# Fitting an antibody to the charged helices of a Rhizobium metal sensor

How does an antibody grip a surface where acidic and basic side chains surround small nonpolar patches? Covering the patches can displace water favorably, but burying a neighboring charge without a partner carries a cost. That is the problem posed by this helical site on a periplasmic heavy metal sensor from Rhizobium.

Target sequence: MKSLSEPDVDELTRGGGWGFAKPAELNGYPGPSHVLQMKDRLGLTDDQLLKVQEAFDLMQARASEEGKVFVEIERKLDAAFRSRAITESELRDLVATAEASRSRLRFIHLAAHLEVTQLLDAGQIAAYGKERGYSK

Starting antibody Fv: VH: EVQLQQSGTVLARPGTSVKMSCKASGYNVKVFDIHWVKQRPGQGLEWIGSIDFRKGNTNYKQKFKGKAKLTAVTSASTAYMEVNSLTNEDSAVYYCTRELLEYVLGYWGQGTLVTVSA VL: DIQMTQTTSSLSASLGDRVTIGCRASQDINVELNWYQQKPDGAVRLLIYYAILLHSGVPSRFSGSGSGTHFSLTISNLEQEDIGTYFCHQGRSLPLTFGSGTKLEIK

Co-folded model of the target and the binder:
């Protein structure tokens, strides 16, 4: 498959963000992965840590399943063009399926940022921004 | 591997209730919803509703609201469906099924046969 | 509610045949159309999801096509184990709804 690199495939199938959450990350909505990495620096309570860990685990599991779907659609699209026999009808179906999968995958990641942000206080969000280099 | 093991056949009288179970294994039950599907003899598949183990949220097809009650016990990895006020119309096989992805019913239990007779 | 229509209720075919089963949605469901097989013993499994994607473990002789409101399931090179009833199902909106099923028999 030529449309996705091996790192792309690995990231998608492992439930990695693949750049989908940048609108949240860059605008003050921390994600679960980096919040867990910085738990001590952010001063998470035990209750916050458990809830952020659960949000991460659920996001990763759901993103992994949808990521595998997206990779499979990209494989089909690549194979269809390699056949040199793709029809407009087949192309319409493949593109519709690919974009539906991309939409769900992006939502999974953004929703995790939304949930995690609701678990943190303003001081923790500000500290996150400093630790990530987004502010002062 | 994902497996759904349903409880055994029930012979019930009209006007009583039945509670059936669906034990899930091979995955974290908080990640994906359990759905329930009804099939009367010689008929097709009919969606009843769904339940989310994490938050306990349920969705029901309108005709089953008040008729079926979905519950889940996360520590037992088990979802339950109770059907009340049984009539002959409730005689069916009831399947539990787990999502592969949202609203895609990827894994199916073996079904529970409920027979309602006087 | 979105109604799913399978106009063919039963179908007889020979081993090795190619069969196609149609399904129509009462409104646009994009690609959120799934196909299920029910074996004669009652066991149900997912075959195709998102209209065209094969579920794990499903033989490649099964394929799906369509988007919007018109969908089809094709079985190439029909085998004895393909006996059963085939249901389409929309996952676009609640309540989830199934077609009435197409029973496939081998003559």
């Amino acid at each position: 498959m030529k449309s996705l690199s091996e790192p792309d495939v690995d990231e998608l199938t492992r439930g990695g963000g693949w750049g989908f959450a940048k609108p949240a990350e860059l605008n003050g909505y921390p994600g679960p992965s980096h919040v867990l990495q910085m738990k001590d620096r952010l001063g998470l309570t035990d209750d916050q840590l458990l809830k952020v860990q659960e949000a991460f685990d659920l996001m990763q599991a759901r993103a992994s399943e949808e990521g595998k779907v997206f990779v499979e659609i990209e494989r089909k699209l690549d194979a269809a063009f390699r056949s040199r026999a793709i029809t407009e009808s087949e192309l319409r179906d493949l593109v519709a399926t690919a974009e539906a999968s991309r939409s769900r995958l992006r939502f999974i990641h953004l929703a995790a940022h939304l949930e995690v942000t609701q678990l943190l206080d303003a001081g923790q969000i500000a500290a996150y921004g400093k630790e990530r280099g987004y502010s002062k | 591997e994902v497996q759904l093991q349903q409880s055994g056949t029930v012979l019930a009288r009209p006007g009583t209730s039945v509670k059936m179970s669906c034990k899930a294994s091979g995955y974290n039950v908080k990640v994906f919803d359990i759905h329930w599907v009804k099939q009367r003899p010689g008929q097709g598949l009919e969606w009843i509703g769904s339940i989310d183990f994490r938050k306990g949220n349920t969705n029901y097809k309108q005709k089953f609201k008040g008729k079926a009650k979905l519950t889940a016990v996360t520590s037992a990895s088990t979802a339950y469906m109770e059907v009340n006020s049984l009539t002959n119309e409730d005689s069916a096989v009831y399947y539990c099924t787990r999502e592969l992805l949202e609203y895609v019913l990827g894994y199916w239990g073996q079904g529970t046969l409920v027979t309602v007779s006087a | 509610d979105i109604q799913m229509t399978q106009t063919t209720s039963s179908l007889s075919a020979s081993l090795g045949d190619r069969v196609t089963i149609g399904c129509r949605a009462s409104q646009d469901i994009n690609v959120e159309l799934n196909w299920y097989q029910q074996k004669p013993d009652g066991a149900v499994r997912l075959l195709i999801y998102y209209a065209i994607l094969l579920h794990s473990g499903v033989p490649s002789r099964f394929s799906g096509s369509g988007s919007g409101t018109h969908f089809s399931l094709t079985i190439s090179n029909l085998e004895q184990e393909d006996i059963g009833t085939y249901f389409c199902h929309q996952g676009r909106s609640l309540p989830l709804t199934f077609g009435s099923g197409t029973k496939l028999e081998i003559k």

Numbering runs sequentially along each chain. Antibody residues are marked VH or VL, and other numbered residues belong to the target. Each mutant is compared with the working design, the best one so far. All structures and outcomes here come from computation, and none was measured in an experiment.

## 1. What does swapping Y to T at VL position 50 do?

Result: The modelled interface is essentially unchanged, and the working design keeps tyrosine. In CDR-L2, VL Y50 hydrogen-bonds to E66 and R104 and lies against V69 and R104. The smaller threonine gives all this up and touches T97 instead. The contacts do not explain why that costs so little.

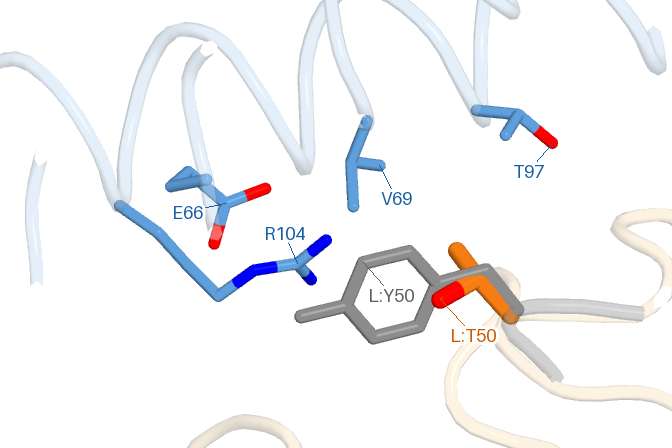
VL Y to T at position 50 near E66, V69, T97 and R104, with the old side chain gray, the new one orange and target residues blue. Each close-up shows one of several predicted models, with close polar atoms joined by dashes; the discussion ignores those that don't recur across predictions.

## 2. How does L to F at VL position 53 fare?

Result: This mutant is expected to be a weaker binder and is dropped. Leucine, also in CDR-L2, rests against I73, K76 and T97. Phenylalanine keeps K76 but trades the others for V69 and E72. The rigid ring may fit poorly between I73 and T97.

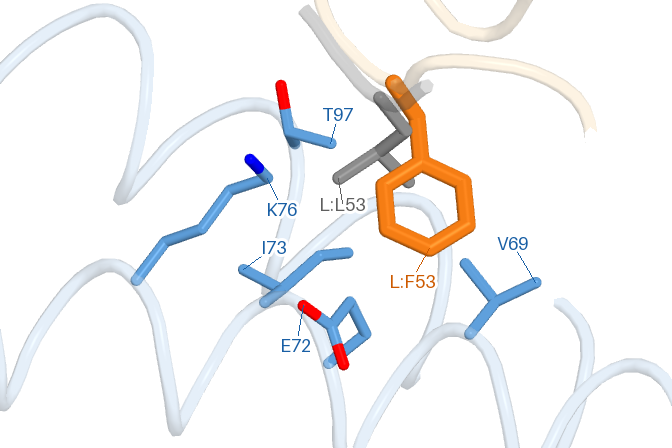
VL L to F at position 53, with V69, E72, I73, K76 and T97.

## 3. What follows from R to N at VH position 54 with L to Y at VH position 100?

Result: The modelled interface deteriorates, so neither swap is kept. VH R54 in CDR-H2 forms salt bridges with E54 and E115, whereas the short, neutral asparagine retains only the contact with L58. In CDR-H3, VH L100 grazes E65, and tyrosine merely brushes E65 and V69. VL Y50 gains packing against E66. The lost charge pairing is a plausible cause, though the swaps cannot be judged separately.

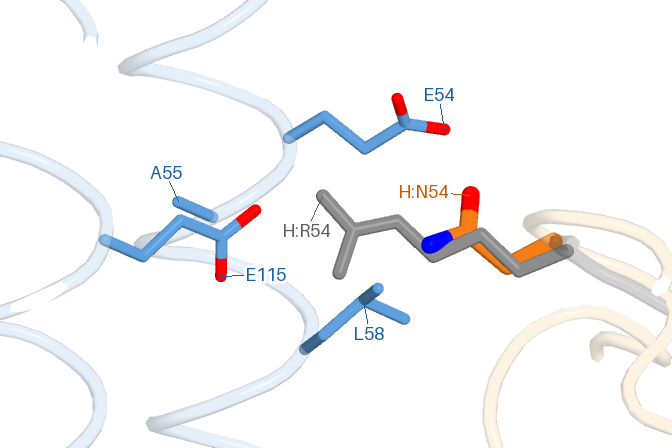
VH R to N at position 54, with E54, A55, L58 and E115.

## 4. What is the effect of N to D at VL position 30?

Result: The modelled interface holds level, and asparagine stays. Both versions of this CDR-L1 residue only skim A96 and A100. The added negative charge finds no target partner, which probably explains the indifference.

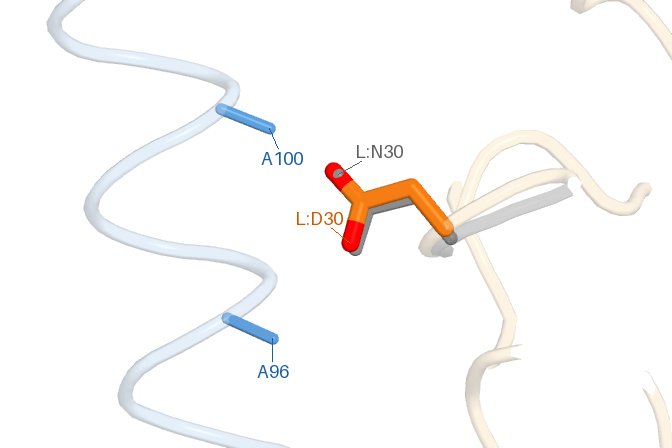
VL N to D at position 30, beside A96 and A100.

## 5. What happens with V to Y at VH position 31?

Result: A stronger binder is expected, and this mutant becomes the working design. Valine in CDR-H1 contacts L58 and A61 and shares a backbone hydrogen bond with R62. Tyrosine preserves these and extends to D57.

Elsewhere, VH D33 gains a salt bridge with R62, VH E102 gains a backbone hydrogen bond to R104, and VL Y50 settles against E66. The ring may help both by covering more helix and by seating the other loops.

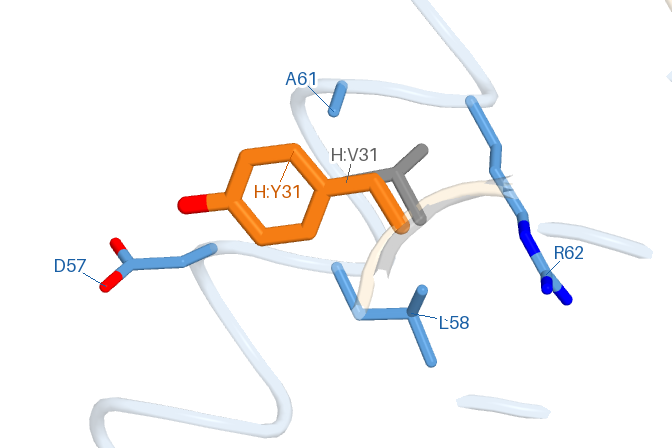
VH V to Y at position 31, with D57, L58, A61 and R62.

## 6. What comes of L to M at VL position 53?

Result: The modelled interface improves, and VL M53 joins VH Y31 in the working design. Methionine keeps leucine's contacts with I73, K76 and T97 and adds E72. Its flexible, unbranched chain seems able to extend without leaving the original spot, which phenylalanine does not manage.

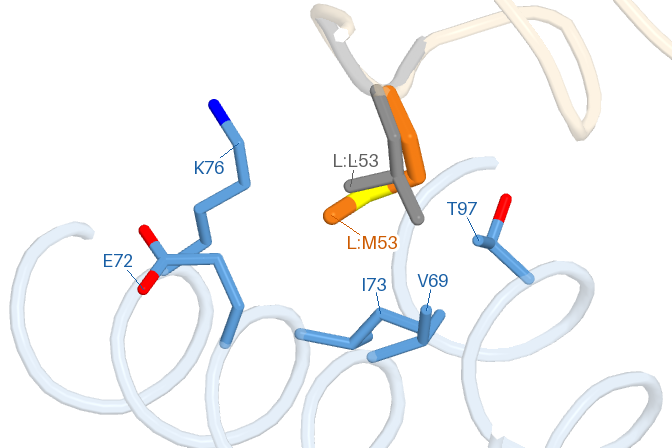
VL L to M at position 53, among V69, E72, I73, K76 and T97.

## 7. How does the design respond to F to R at VH position 32?

Result: Predicted binding weakens, and the swap is discarded. Phenylalanine in CDR-H1 lies across A61, R62 and E65. Arginine forms a salt bridge with E65 but puts its positive charge near R62, and VH D33 loses its bridge to that residue. Repulsion and lost packing probably outweigh the new pair.

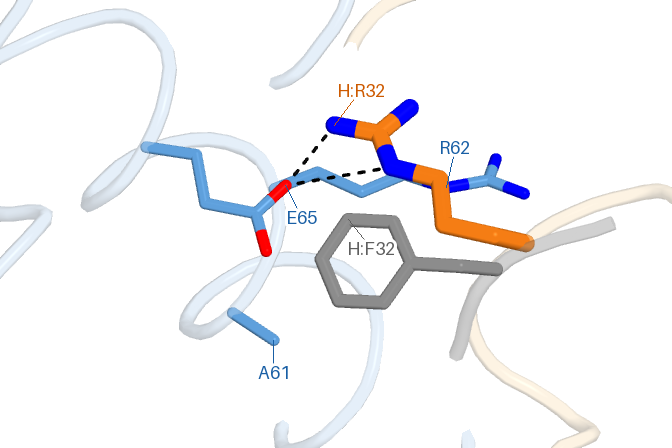
VH F to R at position 32, with A61, R62 and E65.

## 8. What does E to L at VH position 102 do?

Result: The modelled interface neither gains nor loses appreciably, so glutamate remains. This CDR-H3 residue meets R104 through a salt bridge and a backbone hydrogen bond, and leucine keeps only the latter. The salt bridge apparently contributes little overall.

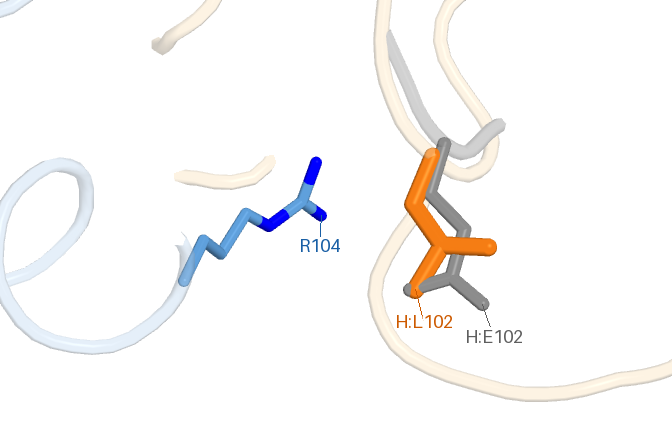
VH E to L at position 102, beside R104.

## 9. What about R to Y at VH position 54 with L to S at VH position 101?

Result: The pair is expected to give a weaker binder and is set aside. Tyrosine lies against E54, L58 and E115 and hydrogen-bonds to E115, but arginine's salt bridges are gone. In CDR-H3, serine exchanges leucine's packing against E65, E66 and V69 for hydrogen bonds to E66 and R104.

VH E102 gains packing against R104, and contact with K76 passes from VL M53 to VL I52. The new interactions seem not to repay the old, though either swap could be responsible.

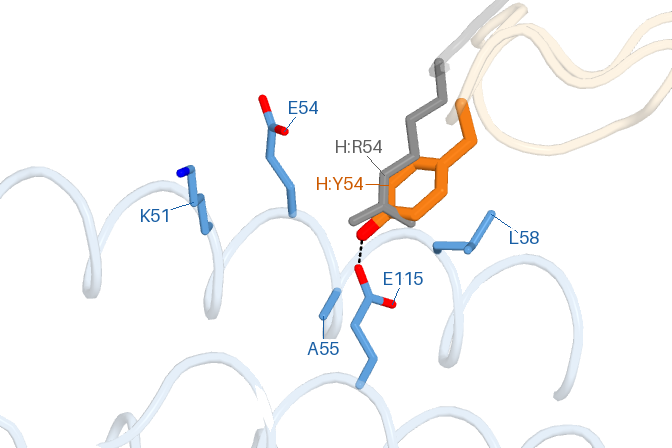
VH R to Y at position 54, with K51, E54, A55, L58 and E115.

## 10. How does L to A at VH position 101 turn out?

Result: The modelled interface deteriorates sharply, and leucine is retained. Alanine is too short to reach E65, E66 and V69 and makes no lasting target contact. Although VL M53 picks up V69, VH F32 loses R62 and E65, and the bridge from VH D33 to R62 breaks. This suggests that leucine both covers the helix and steadies CDR-H1 against it.

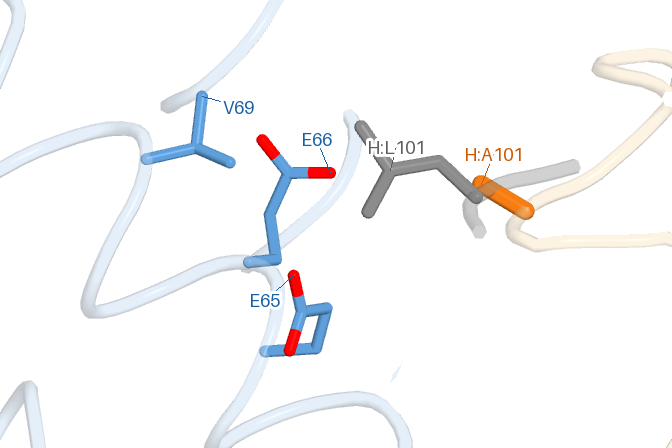
VH L to A at position 101, with E65, E66 and V69.

## 11. What follows from Y to R at VL position 49?

Result: A much weaker binder is expected, so tyrosine stays. This framework residue rests on V69, which arginine hardly reaches. VH L101 shifts from V69 toward R62 and I108, VH E102 leans against R104, and both VH F32 and VH D33 lose their hold on R62. Placing a charge beside nonpolar V69 appears to unsettle the wider interface.

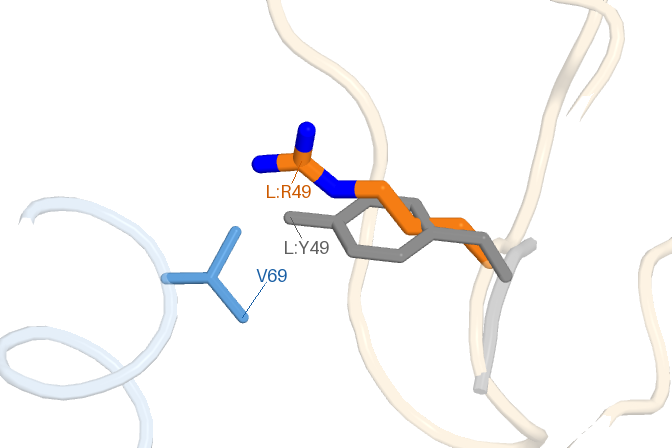
VL Y to R at position 49, beside V69.

## 12. What is the effect of F to Y at VH position 32?

Result: The modelled interface deteriorates, and the working design keeps phenylalanine. Where that ring sits against A61, R62 and E65, tyrosine only grazes A61 and E65. R62 also loses its backbone hydrogen bond with VH Y31 and its bridge to VH D33, while VH L101 leaves V69. There may be no room for the added hydroxyl.

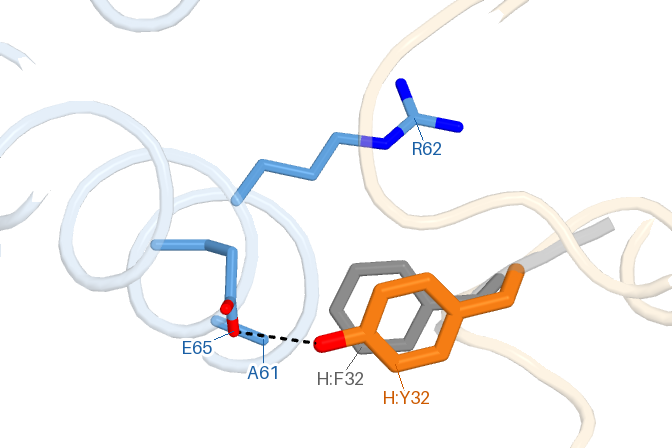
VH F to Y at position 32, with A61, R62 and E65.

## 13. What happens with E to R at VH position 102?

Result: Expected binding stays about the same, and the swap is not adopted. Reversing the charge removes the salt bridge with R104, yet the backbone hydrogen bond survives. Since glutamate, leucine and arginine perform alike, side-chain identity seems to matter little here.

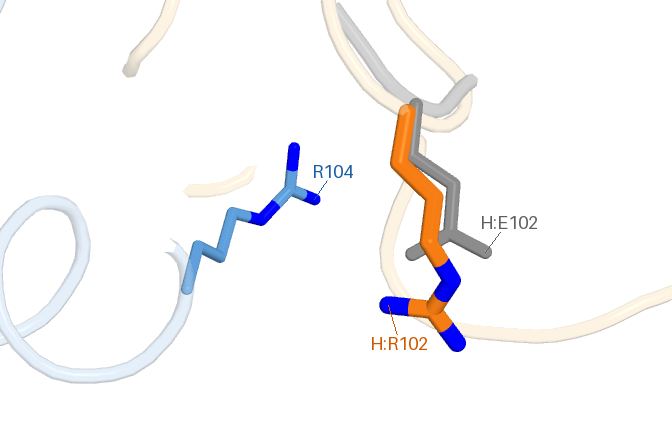
VH E to R at position 102, beside R104.

## 14. What comes of L to I at VH position 101 with V to L at VL position 31?

Result: The modelled interface deteriorates severely, and both swaps are dropped. Isoleucine meets E65, E66 and V69 just as leucine does. In CDR-L1, the new leucine exchanges valine's A96 contact for L94, keeps T97 and adds a backbone hydrogen bond to it. VL Y50 loses both its hydrogen bond and its packing with E66.

These contacts do not readily explain so large a loss, especially as mutant 1 gives up the E66 bond without harm. Neither swap can be singled out.

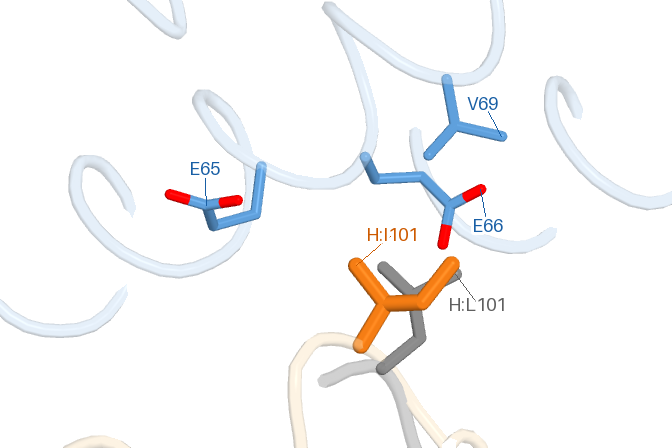
VH L to I at position 101, with E65, E66 and V69.

## 15. How does L to K at VH position 100 with I to S at VL position 52 fare?

Result: This mutant is expected to be a stronger binder, and both swaps enter the working design. Lysine turns a glancing contact with E65 into a salt bridge. In CDR-L2, serine gives up isoleucine's packing against L94 and T97 and gains a backbone hydrogen bond with K76. Either new polar interaction could help, so the credit belongs to the pair.

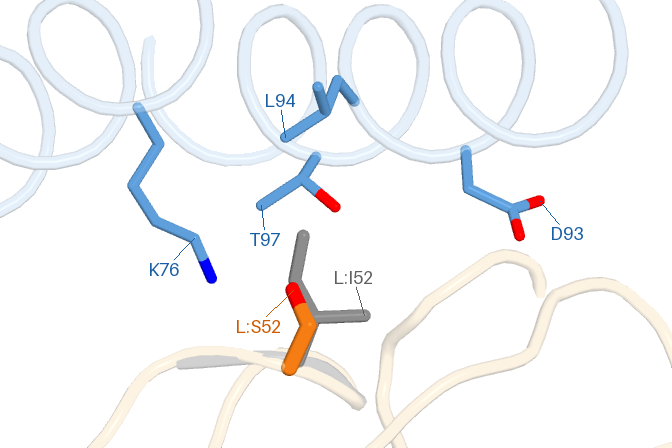
VL I to S at position 52, with K76, D93, L94 and T97.

## What does this target want from a binder?

Mutant 15 is the best design overall, carrying VH Y31, VH K100, VL S52 and VL M53. Its interface is confidently modelled and is predicted to be far better than the starting one.

Final antibody Fv: VH: EVQLQQSGTVLARPGTSVKMSCKASGYNVKYFDIHWVKQRPGQGLEWIGSIDFRKGNTNYKQKFKGKAKLTAVTSASTAYMEVNSLTNEDSAVYYCTREKLEYVLGYWGQGTLVTVSA VL: DIQMTQTTSSLSASLGDRVTIGCRASQDINVELNWYQQKPDGAVRLLIYYASMLHSGVPSRFSGSGSGTHFSLTISNLEQEDIGTYFCHQGRSLPLTFGSGTKLEIK

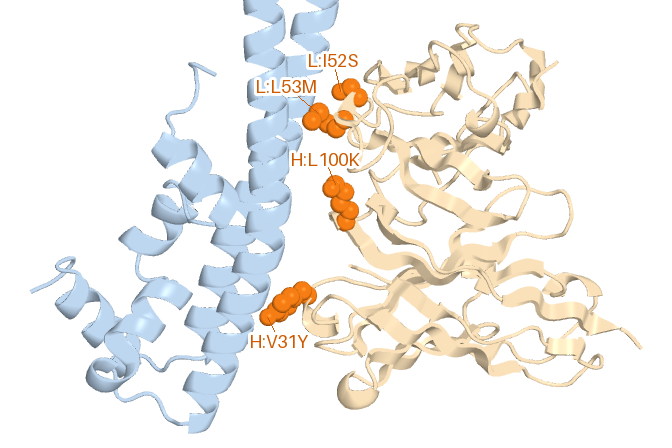
The final complex, with the target pale blue, the binder pale orange and side chains that differ from the start as orange spheres.

The predictions favor close-fitting, largely nonpolar side chains along the helices: VH Y31 over D57, L58 and A61, VH F32 across A61, R62 and E65, VH L101 and VL Y49 at V69, and flexible VL M53 by I73 and T97.

Around these, the favored design pairs opposite charges: VH K30 with E54, VH D33 with R62, VH R54 with E115, VH K100 with E65, and VL E32 with R104. VH K100 is supported only together with the small, polar VL S52, and several of the other pairs are never tested directly. VH position 102 and VL positions 30 and 50 tolerate the swaps tried.

The predictions argue against arginine or tyrosine at VH position 32, arginine at VL position 49, phenylalanine at VL position 53 and trimming VH L101 to alanine. Replacing VH R54 also looks risky, though it is only tried alongside other swaps. Every mutant that breaks the bridge from VH D33 to R62 fares worse, so a new contact is best judged together with what it disturbs.